Mutating a minibinder against a cupin type-2 domain-containing protein

The starting design is an 89-residue helical minibinder that lays its fourth and fifth helices and its C-terminal tail against the strands and loops of its target, a cupin type-2 domain-containing protein from Dikarya.

Target sequence: MTSQPSNSSPRLVRTTHSDNGTSIFVPDTNVTPFQPFGPKGSGFNIFDIQPGGKAPMHRTKSLDYAVVLSGEIVLGLDGGEEKTVKQGEVIVQQGVNHSWENRGDVTCQIIFVMIGAETITLKDGTELEETVF

Starting binder: GEEDEIYSPEALEKAKKINQKIDKALAAYKKTKDKKYLKEILKLMKELKKVHPKYLSEQMAKIYNLVKNDFSKEDQKIFWEIMVKVNPV

Predicted complex (target, then binder):
Amino acid sequence: MTSQPSNSSPRLVRTTHSDNGTSIFVPDTNVTPFQPFGPKGSGFNIFDIQPGGKAPMHRTKSLDYAVVLSGEIVLGLDGGEEKTVKQGEVIVQQGVNHSWENRGDVTCQIIFVMIGAETITLKDGTELEETVF
Amino acid sequence: GEEDEIYSPEALEKAKKINQKIDKALAAYKKTKDKKYLKEILKLMKELKKVHPKYLSEQMAKIYNLVKNDFSKEDQKIFWEIMVKVNPV
């Protein structure tokens, strides 16, 4: 019986097709930090953010779907608004400038699906560029 | 994979040499369980970040389980401080 957290990240099951079009499985892996798949900027990611951990305000050139797998995280936007997102809750981010902070007492694990996207252009022509650290 | 044009061939070759040292430290840790090799891995990650941060981000998968299970809480925090900048989400 395992009463400890798993030593591996979530199982990643992928499908594809053979040369003749039959649907098949690619061999299984696990989700890891920086797991590219598909167009440039797309893939899976996983972050384990310890209590007090922070990611500074930044923008990615992507449409992001995220699920908090455990713990909780504060998602902050550049206008000053914040939301605490808890285990099982879902985030959709459309190229926004944002920050992360774990103000809780337990490690927060978040899985991300990032889909590479075009730079957002405002009606006046201003481009909302991705952050380069 | 295809290399980004913003990194020189010299930078990539230096990054690969640093990564070879990371692989050696991983193997040595597996054999000895001496935690000095975990500290060495963190040092090498910082060096690799200075040379080729994109290449560093691509190497994360191989150490992720080690970070989760064998790093101290403080060293886990250092790992993720590196990660938020080289592989932002």

On binder helix 4, E58 and A61 rest on target loop residues F34 and T32, respectively, while Y64 lies against target S9, P33, I46 and D48 and hydrogen-bonds to D48 and Q109. On helix 5, W80, M83 and V84 gather around target F47. Binder K85 and P88 meet target F133, and the terminal V89 sits among target N45, F47, F112 and M114. Every structure and binding outcome here comes from prediction, with nothing measured. Each variant is made from, and compared with, the best design so far, called the incumbent.

1. Carrying S57->Y + A61->S, the modelled complex appears far less stable than the starting one. Binder S57 only grazes target F34, and A61 rests on target T32. The variant has no reliable pose, so contacts cannot tell us whether the bulky tyrosine or the more polar serine is responsible.

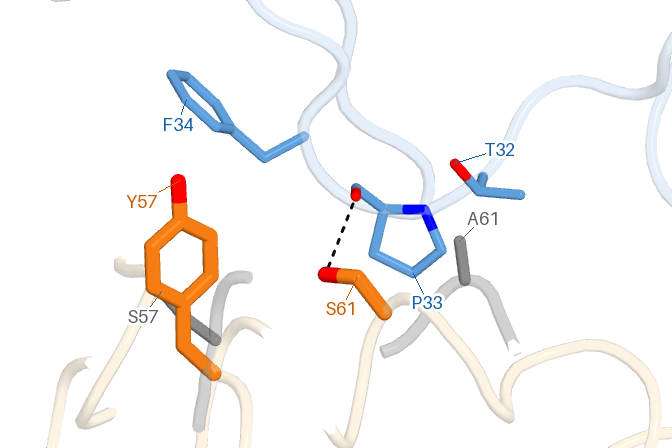
Binder mutations S57->Y + A61->S are shown with old side chains in gray, new ones in orange and target T32, P33 and F34 in blue. Each close-up shows one of several predicted models, with close polar atoms joined by dashes; a bond that most other predictions lack is treated as absent in the text.

2. For A61->E + N69->L, the predicted verdict is a gain, and this becomes the incumbent. The longer E61 reaches target P33 as well as T32, while L69 gives up a glancing contact with target S6 and N7. The pose shifts: binder K46 hydrogen-bonds to the backbone of target F133, and binder Y64 moves its packing from target I46 and D48 to F34 and F47. Aromatic packing may contribute, but neither mutation can be credited alone.

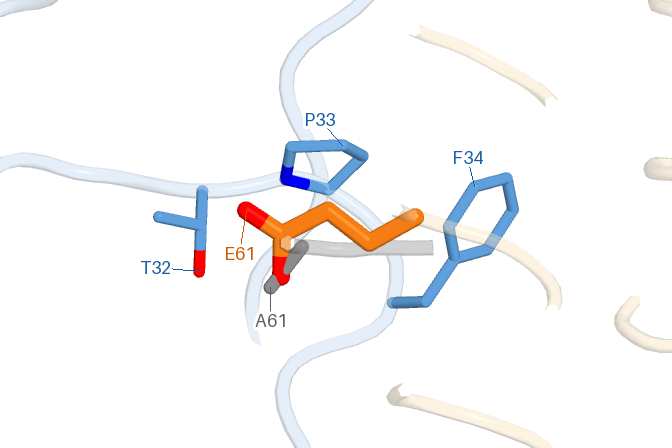
Binder A61->E is shown beside target T32, P33 and F34.

3. W80->V is predicted to impair binding. The tryptophan on helix 5 spreads across target F47, I49, G53, K54, A55 and W100, whereas valine reaches only I49. A small branched side chain presumably cannot cover this stretch of strand surface as a broad, flat ring does.

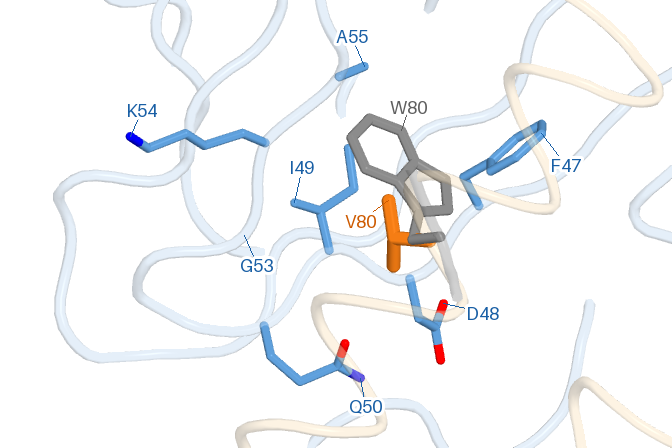
Binder W80->V is shown with target F47, I49, G53, K54 and A55.

4. With K46->E + Q76->T in the binder, predicted binding is much worse. On helix 3, the hydrogen bond from K46 to the backbone of target F133 disappears, as glutamate cannot replace lysine as a donor. On helix 5, T76 still touches target Q50 but lacks the glutamine's hydrogen bond. Either loss could matter, as could binder W80 leaving target A55 and W100.

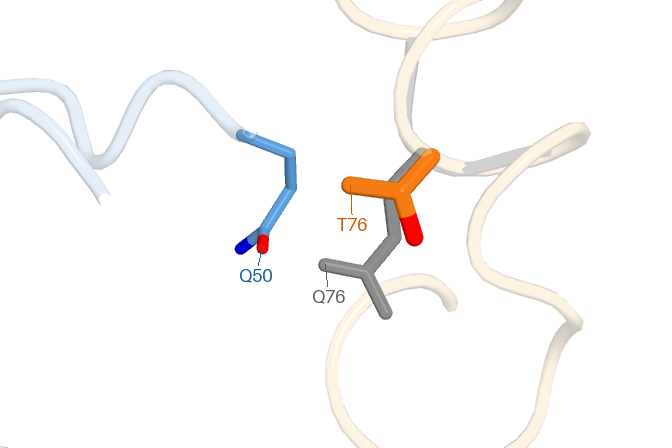
Binder Q76->T is shown next to target Q50.

5. Consider E2->Y + K77->E: relative to the incumbent, predicted affinity is lowered. Y2 gives helix 1 a new contact with target P36, while position 77 on helix 5 keeps target G52 but loses G53. Binder Y64 also leaves target F34, and binder W80 leaves target W100. The new contacts apparently do not compensate, though the two mutations cannot be separated.

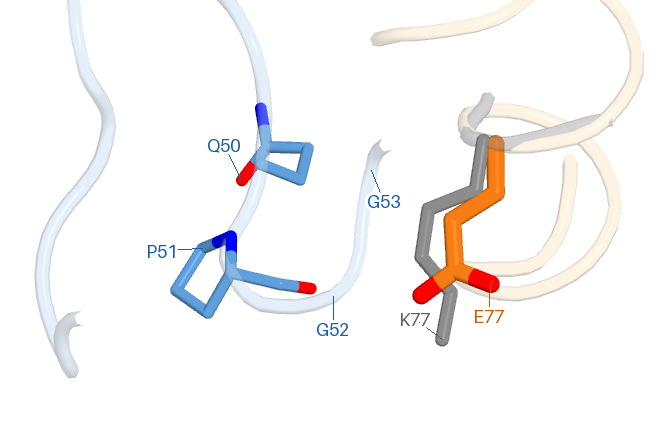
Binder K77->E is shown with target Q50, P51, G52 and G53.

6. S57->L is expected to make a looser binder than the incumbent. In the incumbent, this helix 4 serine both touches target F34 and hydrogen-bonds to its backbone. Leucine keeps only the packing, and the bond from binder K46 to target F133 goes too. The site seems to suit a small hydroxyl better than extra hydrophobic bulk.

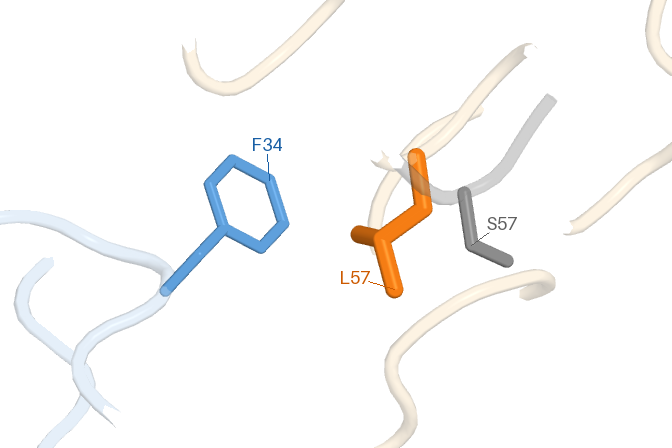
Binder S57->L is shown at target F34, with the old binder laid onto the new pose.

7. Carrying Y64->F + V89->Y, the complex is predicted to be far less stable, and no dependable pose emerges. Phenylalanine removes the hydroxyl with which binder Y64 bonds to the backbone of target D48. Tyrosine puts a large ring where the tail's valine fits among target N45, F47 and F112. Both are plausible costs, but there are no new contacts to check them against.

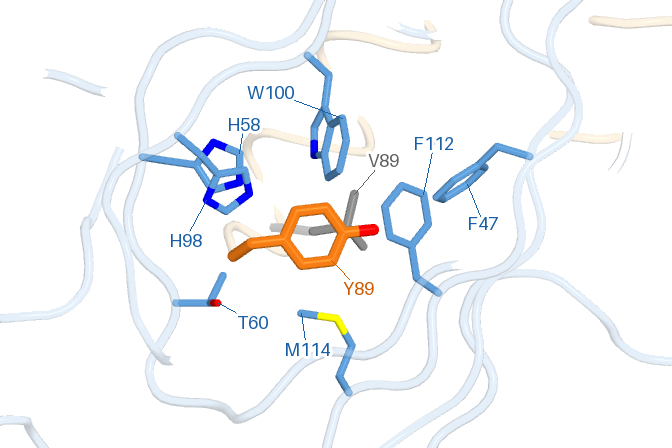
Binder V89->Y is laid onto the earlier design's pose among target F47, H98, W100, F112 and M114.

8. For Y64->V + W80->L, the computed verdict is a loss. V64 only brushes target P33, giving up the tyrosine's contacts with F34 and F47 and its bond to D48. L80 retains target F47, I49, G53 and K54 but not A55 or W100. Both helices lose an aromatic ring, and the reduced coverage probably explains the result.

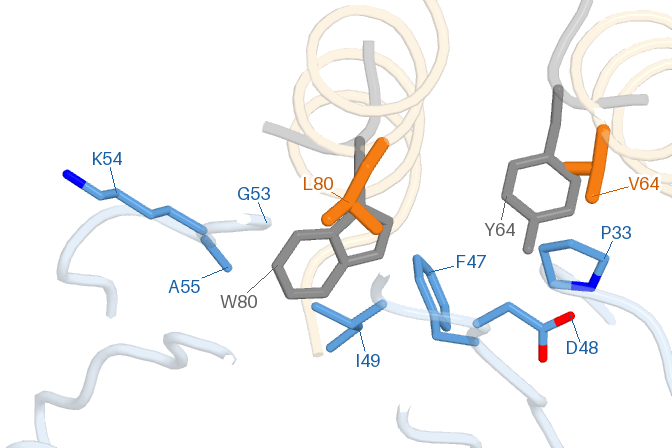
Binder Y64->V + W80->L is shown with target P33, F47, D48, I49 and K54.

9. V89->E is predicted to impair binding severely. The valine packs against target N45, F47 and F112 while its backbone hydrogen-bonds to target H98 and W100. With glutamate, the binder cannot be placed with confidence. The likely difficulty is burying a charged side chain in a largely hydrophobic pocket.

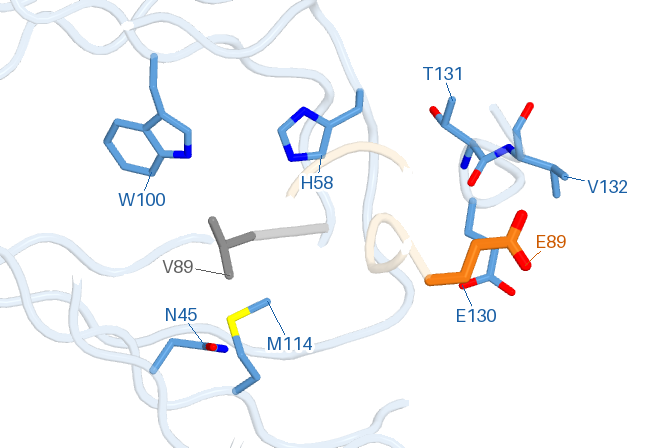
Binder V89->E is laid onto the earlier design's pose near target N45, H58, W100 and M114.

10. With N87->F in the binder, predicted binding improves, and this becomes the incumbent, keeping E61 and L69. The asparagine in the tail hardly reaches target F34, whereas phenylalanine packs against it, plausibly extending the hydrophobic cluster formed there by binder M60, Y64 and M83. Binder V84 also gains target F47, and binder E81 exchanges contact with target P56 for a hydrogen bond to the backbone of target K54.

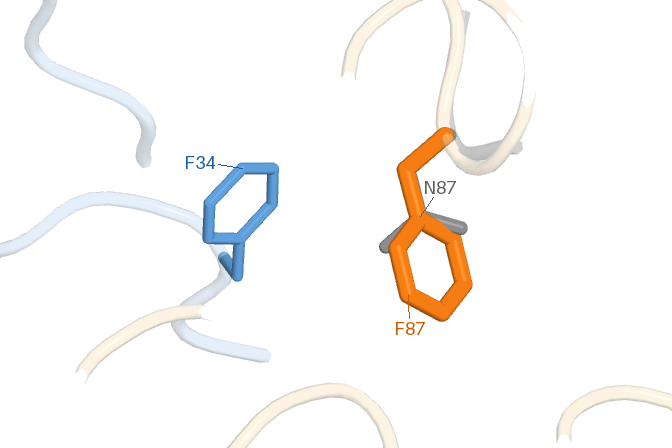
Binder N87->F is shown beside target F34.

11. Consider Y64->I + M83->I: predicted affinity is sharply lowered. I64 keeps target P33 and F34 but lacks the tyrosine's reach to F47 and its bond to D48. On helix 5, I83 keeps target F34 and adds F47, which binder V84 loses. The missing tyrosine is a reasonable suspect, although two beta-branched residues may also sit poorly in the helices.

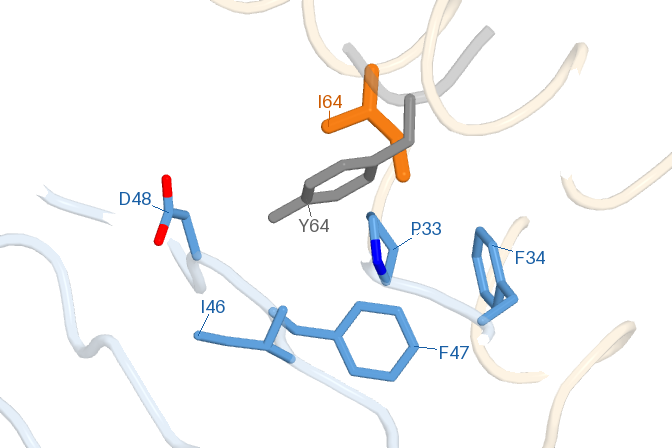
Binder Y64->I is shown with target P33, F34, F47 and D48.

12. E61->L is expected to make the binder looser. Leucine keeps the glutamate's contact with target T32 and adds N30, so little is lost locally. Elsewhere on helix 4, however, M60 leaves target F34, and Y64 loses both target F47 and its bond to the D48 backbone. The cost seems to lie in how the helix is reseated.

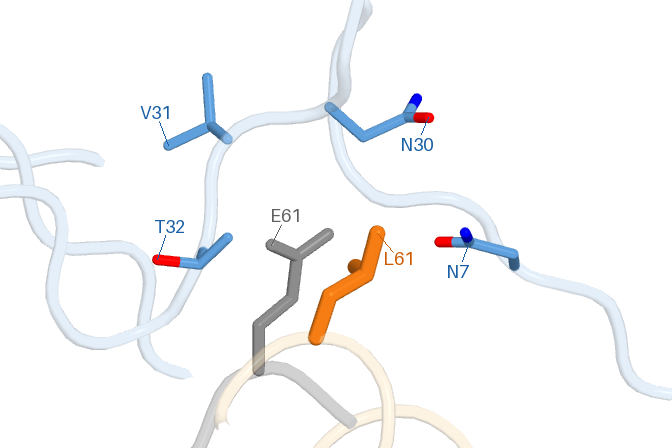
Binder E61->L is shown near target N30, V31 and T32, with the old binder laid onto the new pose.

13. Carrying E61->A + E81->R, the modelled complex appears less stable than the incumbent. Alanine leaves target T32 and merely skims P33 and F34. Arginine, on helix 5, loses the glutamate's bond to the backbone of target K54 and brings a positive charge near that lysine. Either change could account for the decline.

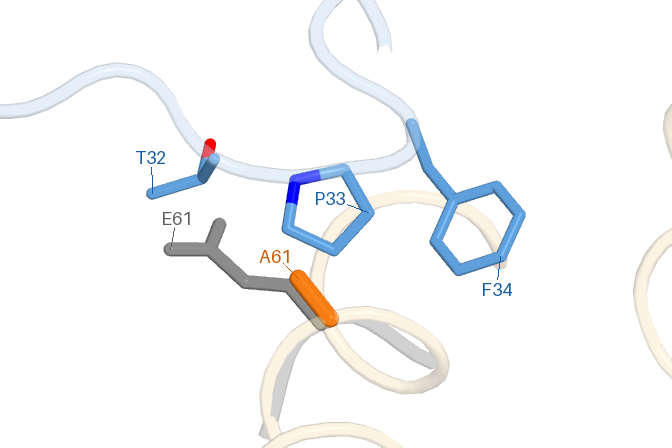
Binder E61->A is shown beside target T32, P33 and F34.

14. For E81->L, the predicted verdict is a loss. Leucine rests on target P56, but its side chain cannot hydrogen-bond to the backbone of target K54, and binder V84 slips off target F47. With position 81 changed alone, the polar contact looks more useful than the hydrophobic one replacing it.

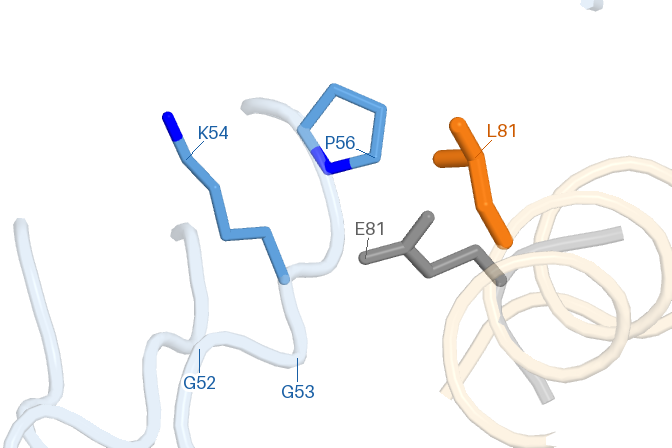
Binder E81->L is shown with target G52, G53, K54 and P56.

15. K73->G + W80->F is predicted to impair binding. Glycine gives up most of the lysine's contact with target Q50 and may make helix 5 more flexible. F80 preserves much of the tryptophan's footprint but misses target G53, and binder E81 loses its bond to target K54. How phenylalanine would fare alone remains open.

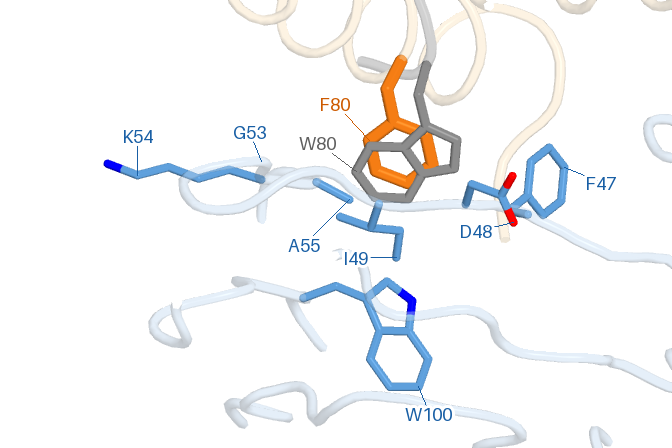
Binder W80->F is shown with target F47, I49, G53, K54 and A55.

16. With M60->E in the binder, computed binding is much worse. Like methionine, the glutamate on helix 4 touches target F34, and it adds P33 and a hydrogen bond to the F34 backbone. Yet binder Y64 loses target F47 and trades its bond to the backbone of target D48 for one to the side chain. A charge in the hydrophobic cluster probably costs more than the new bonds return.

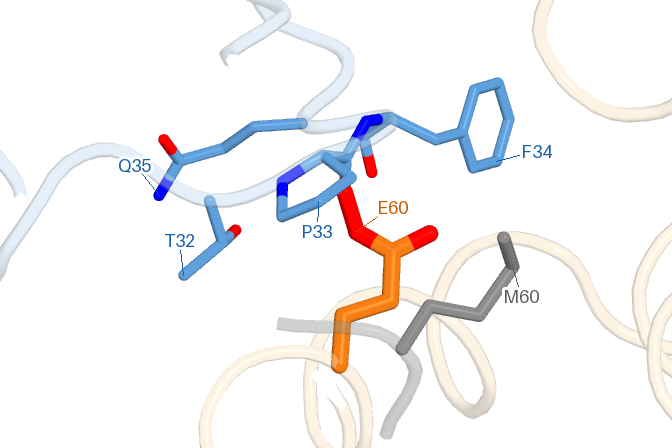
Binder M60->E is shown near target P33, F34 and Q35, with the old binder laid onto the new pose.

17. Consider E81->L + V89->F: predicted affinity falls steeply. L81 again lacks the bond to target K54. F89 keeps target F47, F112 and M114 and the backbone bonds to H98 and W100, losing only N45. The drop exceeds that for E81->L alone, suggesting that the larger ring suits the pocket poorly, though the contacts hardly explain its size.

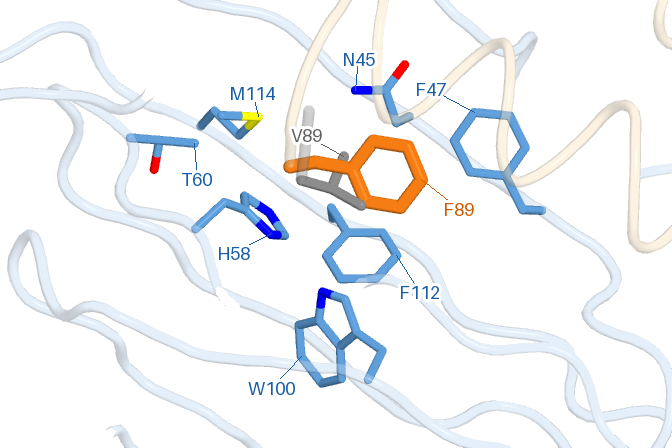
Binder V89->F is shown among target N45, F47, W100, F112 and M114.

18. Y64->F + E81->F is expected to make a far looser binder. F64 retains target P33 and F47 but loses F34 and the bond to the D48 backbone. F81 lies on target P56 instead of bonding to the K54 backbone. Removing both polar attachments is a likely cause, even though binder S57 and W80 gain hydrogen bonds.

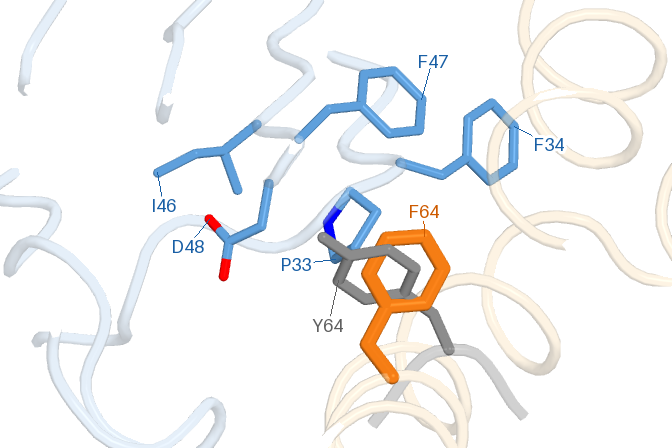
Binder Y64->F is shown with target P33, F34, F47 and D48.

The best design is variant 10, which carries A61->E + N69->L + N87->F. It has a confidently modelled interface and is predicted to bind far better than the start.

Final binder: GEEDEIYSPEALEKAKKINQKIDKALAAYKKTKDKKYLKEILKLMKELKKVHPKYLSEQMEKIYNLVKLDFSKEDQKIFWEIMVKVFPV

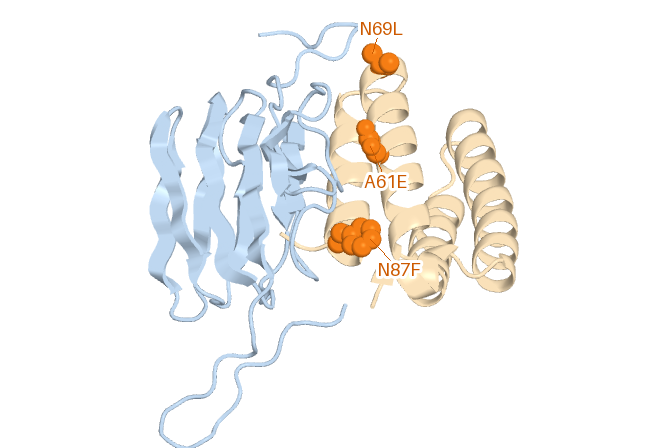
The whole final complex is shown with the target in pale blue, the binder in pale orange and the side chains changed by A61->E + N69->L + N87->F as orange spheres.

For this target, the predictions favor hydrophobic cover over its F34 and F47. Binder M60, M83 and F87 surround the first, W80, V84 and V89 meet the second, and Y64 bridges the two. Single mutations give the clearest support: phenylalanine over asparagine at 87, a broad tryptophan over valine at 80, and nonpolar methionine and valine over glutamate at 60 and 89. Tyrosine at 64 and a compact side chain at 89 also look preferred, although that evidence comes from paired mutations.

Around this core, the predictions favor polar binder residues: a small serine at 57, glutamate at 61 beside target T32, and glutamate at 81 to bond with the backbone of target K54. The hydrogen bonds from binder K46 and Q76 may also be worth keeping. The changes to avoid are adding charge to the hydrophobic sites, shrinking the aromatic anchors, putting a ring in the terminal pocket, and trading hydrogen bonds to the target's backbone for hydrophobic bulk.